The starting design is a 66-residue minibinder that rests its third helix and the preceding loop against phosphatidylethanolamine-binding protein. All structures and binding changes described here are model predictions, not laboratory measurements.

Target: MPLTLSSPAFHHNEEIPQKYTCEGTEVSPPLDVSNPPEGTKSFALIVDDPDAPDPKAPKMTWIHWVFYNLPVNVSTIPEKSAAAPAGSLPGLNSWKKIGYGGPCPPIGQHRYFHKLYALDILLPDLKNPGKEKLLDAMKGHILEEATLIGLYQKRKH

Starting design: QTPEERAADLAEIKRLWAESKGDNPALLYKIVEALKRLHGDIDPEDFPEETLPKQVIQLVAIYLGQ

This is the structural model for those sequences.
């Protein structure tokens, strides 16, 4: 069975509930990890949106959540995690904050890629890394990768 | 839009962003109006006050190269 990232709150390629977005309480969604490969020592997560600002004319990938060194014995990540789930270390989102920032697309429906990495090491404390610093540190250590895509479009008022 | 008009809109956005300190709704809405001239699919109705700063931060980062 492959490494799998899922959520009890939304299915792959389905809408993220408003609760987890800027139009709700903007807490992190719950996530479940299944079937880590043999040799996994930790997990990392990067949540990003390649459709910013407009899926018809994307210009930037916007980073919503970064954390790493999640313990291998963790199979559930509860909603409303602080900057990072217990036992892990946080990184920076594109708002220059540690922790989760919810979907808040300015134009259209965006795709939010929750990318889980199973690593064969524990990383040193990278001191609140952005996505690129984390990817660089993971290079050569990724055993398997899993993706969960959620969708969101803001309501018109 | 001419290159001169685009440059003027970008300069206006930069000035308004600095003046707003990221937190003045009236000035942030003026930024949204200027952005609409650069990207016509922007609809101010999609920028309610409660999410306005968070959305404008993203757009400013994209259009001003920040």

The target site is mostly loops, with Trp62 contributed by a strand. The binder's helix, from Thr51 to Tyr63, lies across target Trp62, Trp95, Cys104 and Pro106. The binder's loop, from His39 to Pro48, meets target Asp54, Pro106, Ile107 and the chain end from Lys154 to His157.

## Variant 1: E45V

E45V leaves predicted affinity essentially unchanged, and the starting design stays. Binder loop residue 45 only grazes target His157, whether glutamate or valine. Neighboring contacts also lapse, including the salt bridge from binder Asp43 to target Lys156, which suggests they are dispensable.

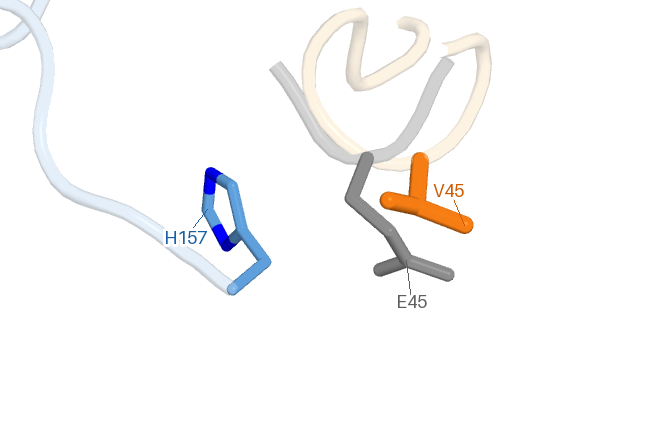
E45V beside target His157, with the old side chain gray, the new one orange and target residues blue. Each close-up shows one of several predicted models, with close polar atoms joined by dashes; the text counts only contacts that most of the models share.

## Variant 2: F47K

F47K is expected to reduce affinity sharply. Binder Phe47 packs from the loop against target Pro106, whereas the lysine variant cannot be placed reliably. A flexible, charged chain is probably a poor substitute for an aromatic ring against proline.

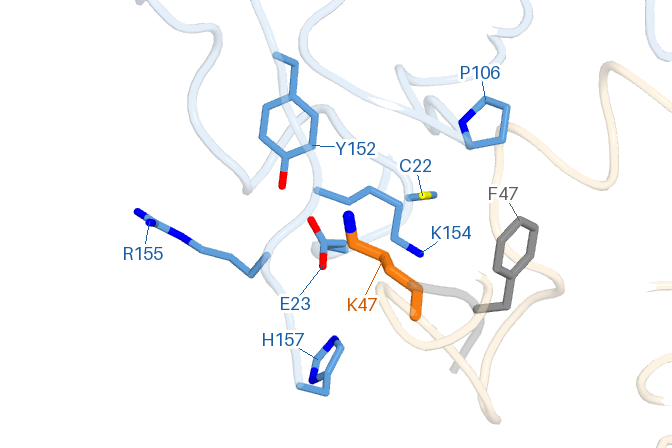
F47K, overlaid on the earlier pose, near target Pro106, Tyr152 and Lys154.

## Variant 3: D43E

With D43E, the modelled interaction holds about level, and the replacement is not kept. The longer glutamate retains the charge but loses the loop's Asp43 salt bridge to target Lys156, making no lasting contact. That ion pair again appears to matter little.

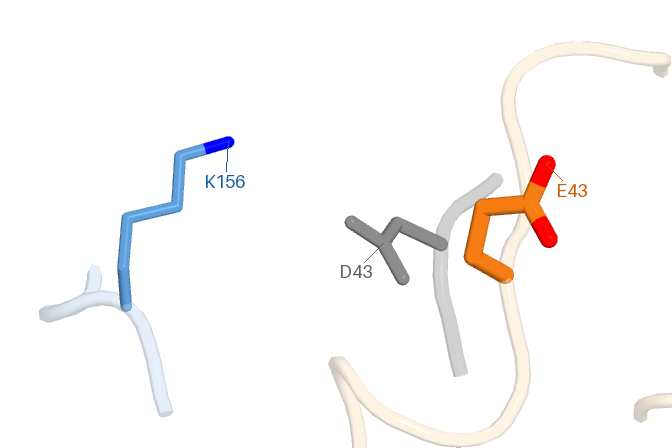
D43E beside target Lys156.

## Variant 4: D43G

The modelled interaction gets weaker with D43G. The same salt bridge disappears, as does packing between binder Asp46 and target Lys156. Since glutamate loses both without penalty, the cost may instead come from glycine making the loop more flexible.

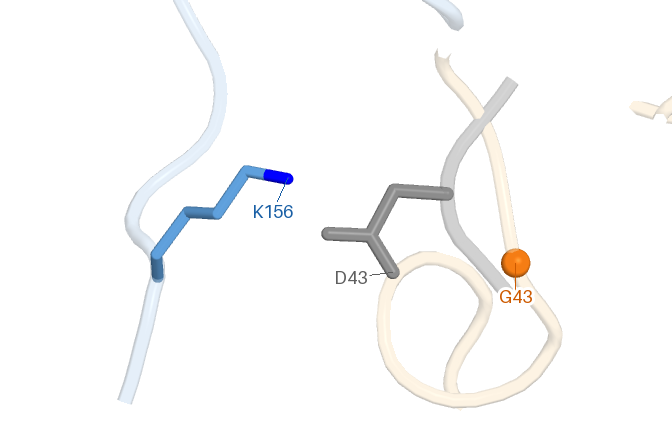
D43G beside target Lys156.

## Variant 5: Q55W

Q55W causes a large drop in predicted affinity. Binder Gln55, on the helix, packs against target Cys104 and Lys154 and hydrogen-bonds to the lysine. Tryptophan adds contact with target Pro106 but forfeits that bond, and the binder shifts, breaking its His39 hydrogen bond to target Asp54 and its Ile42 packing on target Ile107. The ring is probably too bulky here.

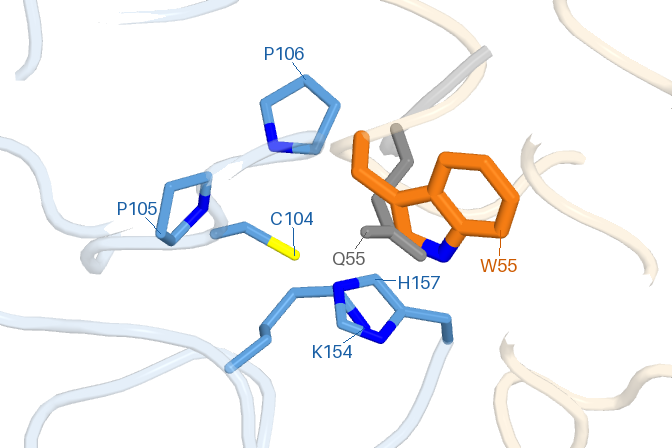
Q55W among target Cys104, Pro106 and Lys154.

## Variant 6: E45T, L59D, I62V

Together, E45T, L59D and I62V make the modelled interaction much weaker, leaving no dependable pose. Binder Glu45 is peripheral, but on the helix Leu59 covers target Pro53 and Pro106, and Ile62 meets target Ala52, Pro53, Lys59 and Met60. Adding charge and removing bulk plausibly spoils this largely nonpolar patch, though the effects cannot be separated.

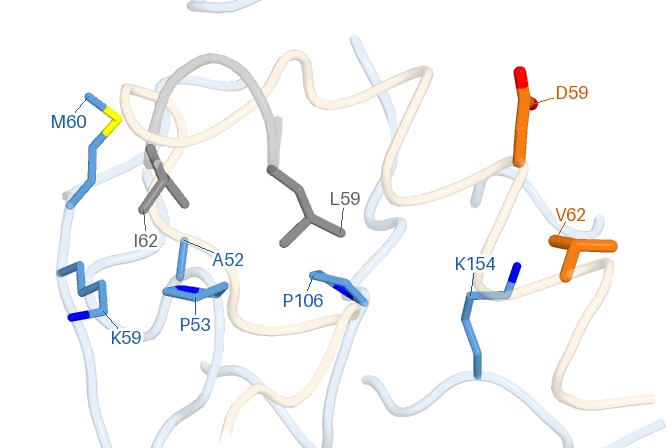
I62V and L59D, overlaid on the earlier pose, near target Pro53, Met60 and Pro106.

## Variant 7: P48L

Predicted affinity falls steeply with P48L. Binder Pro48 packs against target His157, while leucine finds no steady partner. The hydrogen bonds from binder Thr51 and Gln55 to target Lys154 also vanish, so proline's rigidity may shape the loop as it enters the helix.

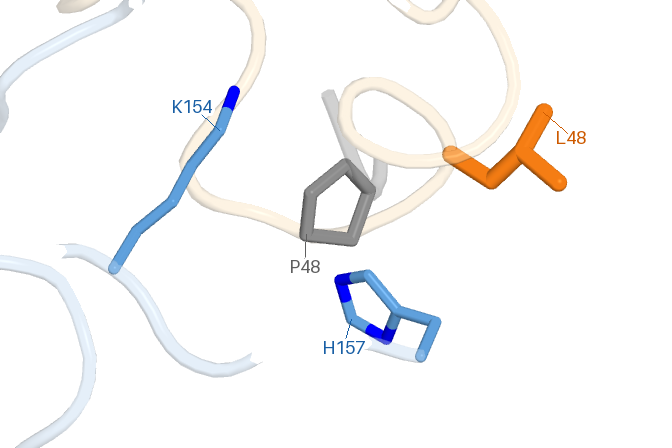
P48L near target Lys154 and His157.

## Variant 8: D41N, F47H, A61L

Combining D41N, F47H and A61L is expected to reduce affinity greatly, and the binder's placement becomes uncertain. Asparagine removes a negative charge near target Asp54, but histidine offers target Pro106 a more polar ring, and leucine may crowd target Trp62 where the helix's small alanine fits. No single replacement can be blamed.

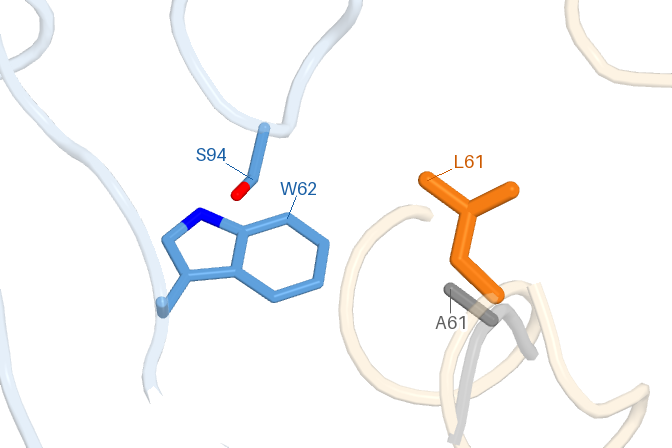
A61L near target Trp62 and Ser94.

## Variant 9: I42Y, E45H, D46E

The loop replacements I42Y, E45H and D46E greatly weaken the modelled interaction. Binder Tyr42 keeps contact with target Ile107 and adds Pro106, while His45 holds nothing. Glu46 still touches target Lys156 but lacks Asp46's salt bridge to it and backbone hydrogen bond to target Lys154. The binder's Asp43 bridge goes too, so the combination may unsettle the loop.

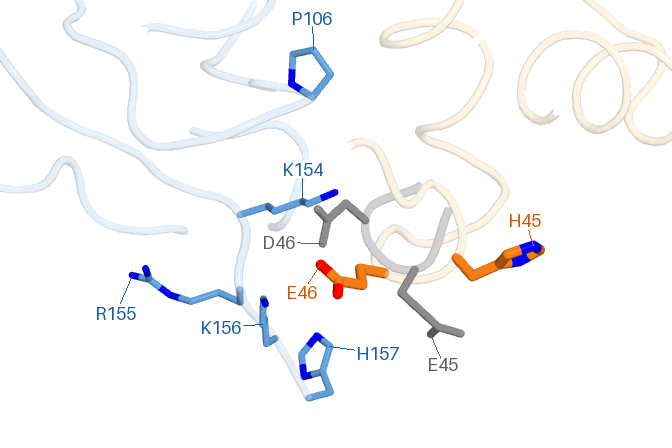
D46E and E45H near target Lys154, Lys156 and His157.

## Variant 10: P48Q, Q58S, Y63L

A large loss of predicted affinity follows P48Q, Q58S and Y63L, with no trustworthy pose. The original residues pack against target His157, the Trp62 and Pro106 pair, and Lys59, respectively. Losing the loop proline could contribute, as could shrinking the helix side chains.

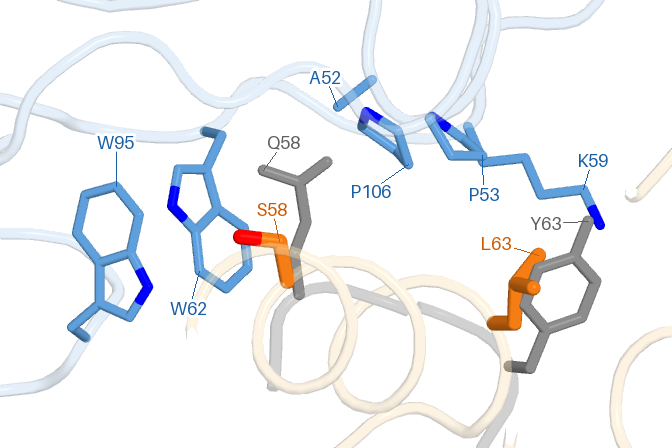
Q58S and Y63L near target Lys59, Trp62 and Pro106.

## Variant 11: Q58M

Q58M is expected to enhance affinity, and this variant becomes the best design so far. Methionine packs from the helix against target Trp62 and Pro106, just as glutamine does. With the partners unchanged, the likely advantage is a nonpolar chain of similar length between these rings.

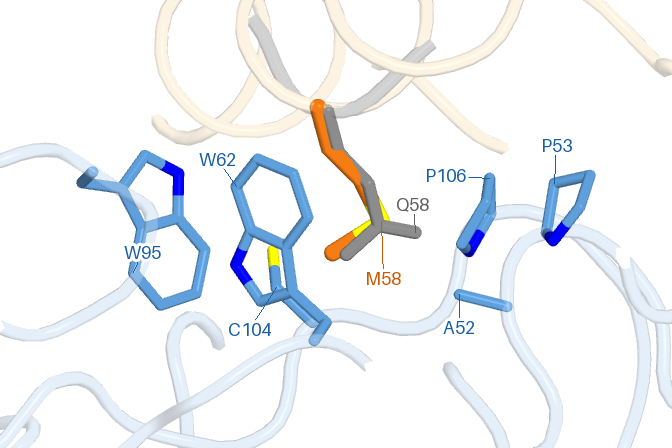
Q58M near target Trp62, Trp95 and Pro106.

## Variant 12: H39N

Added to the Met58 design, H39N makes the modelled interaction far weaker. Binder His39 hydrogen-bonds from the loop to target Asp54 and packs against it and Ile107. The shorter asparagine may not reach as well, but the pose is too uncertain to tell.

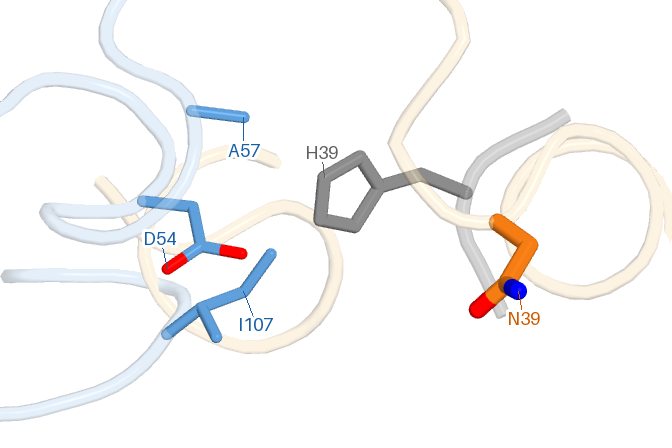
H39N, overlaid on the earlier pose, near target Asp54, Ala57 and Ile107.

## Variant 13: Q55E

Q55E sharply lowers predicted affinity relative to the best design so far. Glutamate could in principle turn binder Gln55's hydrogen bond with target Lys154 into a salt bridge, yet no reliable pose emerges. The contacts do not explain this result.

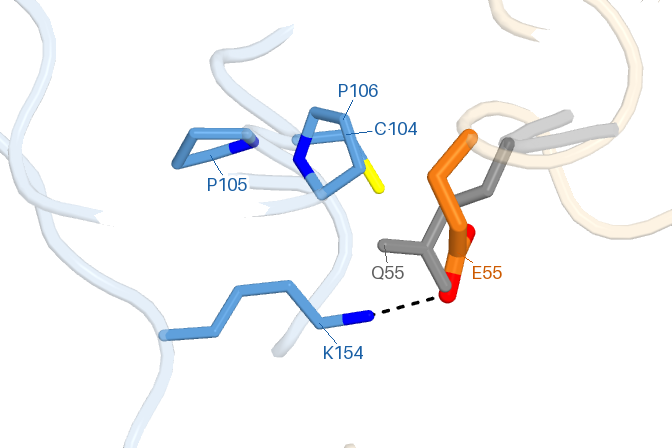
Q55E near target Cys104, Pro106 and Lys154.

## Variant 14: G40P, D41A, Q55E

With G40P, D41A and Q55E together, the modelled interaction gets stronger, and all three join Met58 in the best design so far. Binder Glu55 forms a salt bridge with target Lys154 and keeps the Cys104 packing, although binder Thr51 loses its hydrogen bond to that lysine. Binder Ala41 packs against target Ile107, replacing an aspartate that sits close to the like-charged target Asp54. Pro40 makes no steady contact but may stiffen the binder's loop.

Because Q55E alone is predicted to be harmful, the loop replacements evidently change the outcome, although their separate shares are unknown.

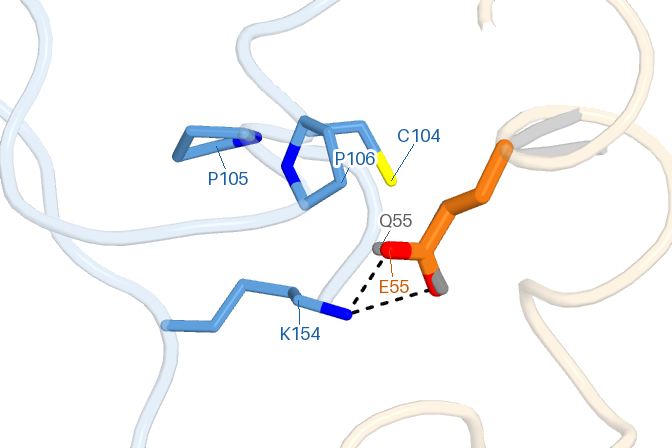
Q55E beside target Cys104, Pro106 and Lys154.

## Variant 15: I42L, K54G, I57L

I42L, K54G and I57L are expected to reduce affinity severely, and the binder has no well-defined position. Binder Lys54 packs against target Cys22, Glu26, Trp95 and Cys104 and forms a salt bridge with Glu26. Glycine removes that side chain and may destabilize the helix. It is the likeliest cause, though the leucines could also disturb packing on target Ile107 and Trp95.

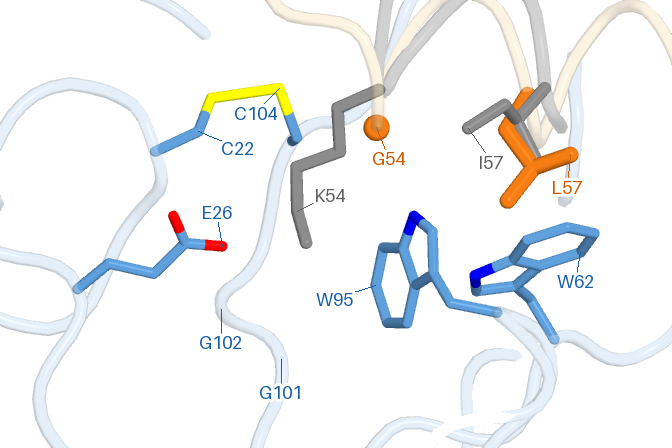
K54G and I57L near target Cys22, Glu26, Trp95 and Cys104.

## Variant 16: H39N

In the design carrying Pro40, Ala41, Glu55 and Met58, H39N has little effect on predicted affinity and is not kept. Asparagine loses the hydrogen bond to target Asp54 and only brushes target Ile107, while binder Ile57 gains contact with target Trp62. The contrast with variant 12 suggests that this interface depends less on His39.

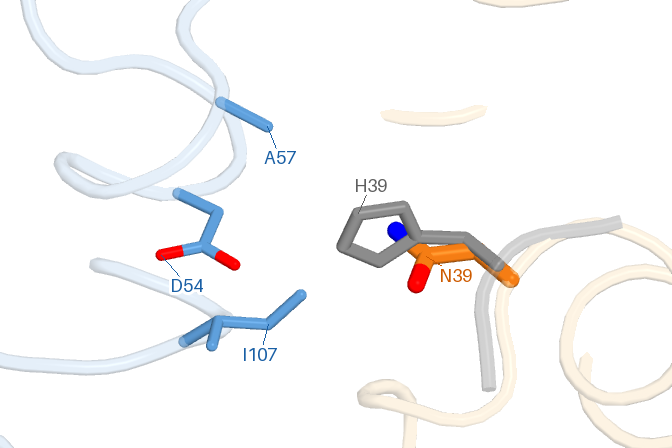
H39N near target Asp54, Ala57 and Ile107.

## Final design

The best design overall is variant 14, carrying G40P, D41A, Q55E and Q58M. It has a confidently modelled interface and is expected to bind more tightly than the start.

Final sequence: QTPEERAADLAEIKRLWAESKGDNPALLYKIVEALKRLHPAIDPEDFPEETLPKEVIMLVAIYLGQ

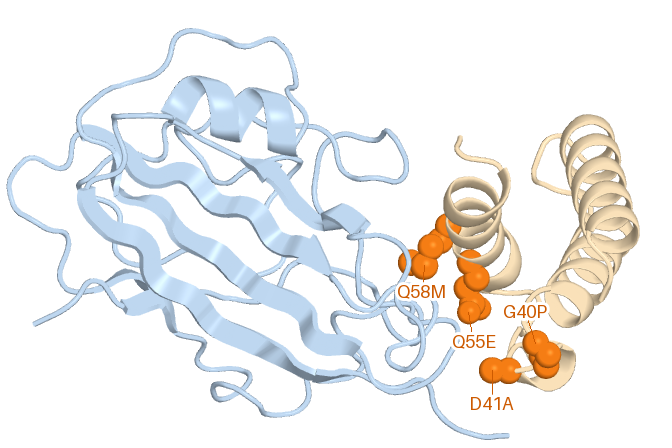
The final complex, with the target pale blue, the binder pale orange and side chains that differ from the start as orange spheres.

## What the target favors

The predictions favor a largely nonpolar helix face, with binder Met58 against target Trp62 and Pro106. Binder Ile57, Leu59, Ala61, Ile62 and Tyr63 extend this packing, although they change only in combinations. Charged contacts sit beside it: binder Lys54 pairs with target Glu26, and binder Glu55 with target Lys154, the latter favored only alongside Pro40 and Ala41.

In the binder's loop, the predictions favor aromatic Phe47 against target Pro106, proline at 48, and nonpolar Ala41 and Ile42 against target Ile107. His39 bonds to target Asp54 but appears less necessary in the final design, and positions 43 and 45 tolerate some change. The predictions argue against tryptophan at 55, lysine at 47, leucine at 48 and glycine at 43, and, less directly, against charge at 59 or loss of the Lys54 side chain.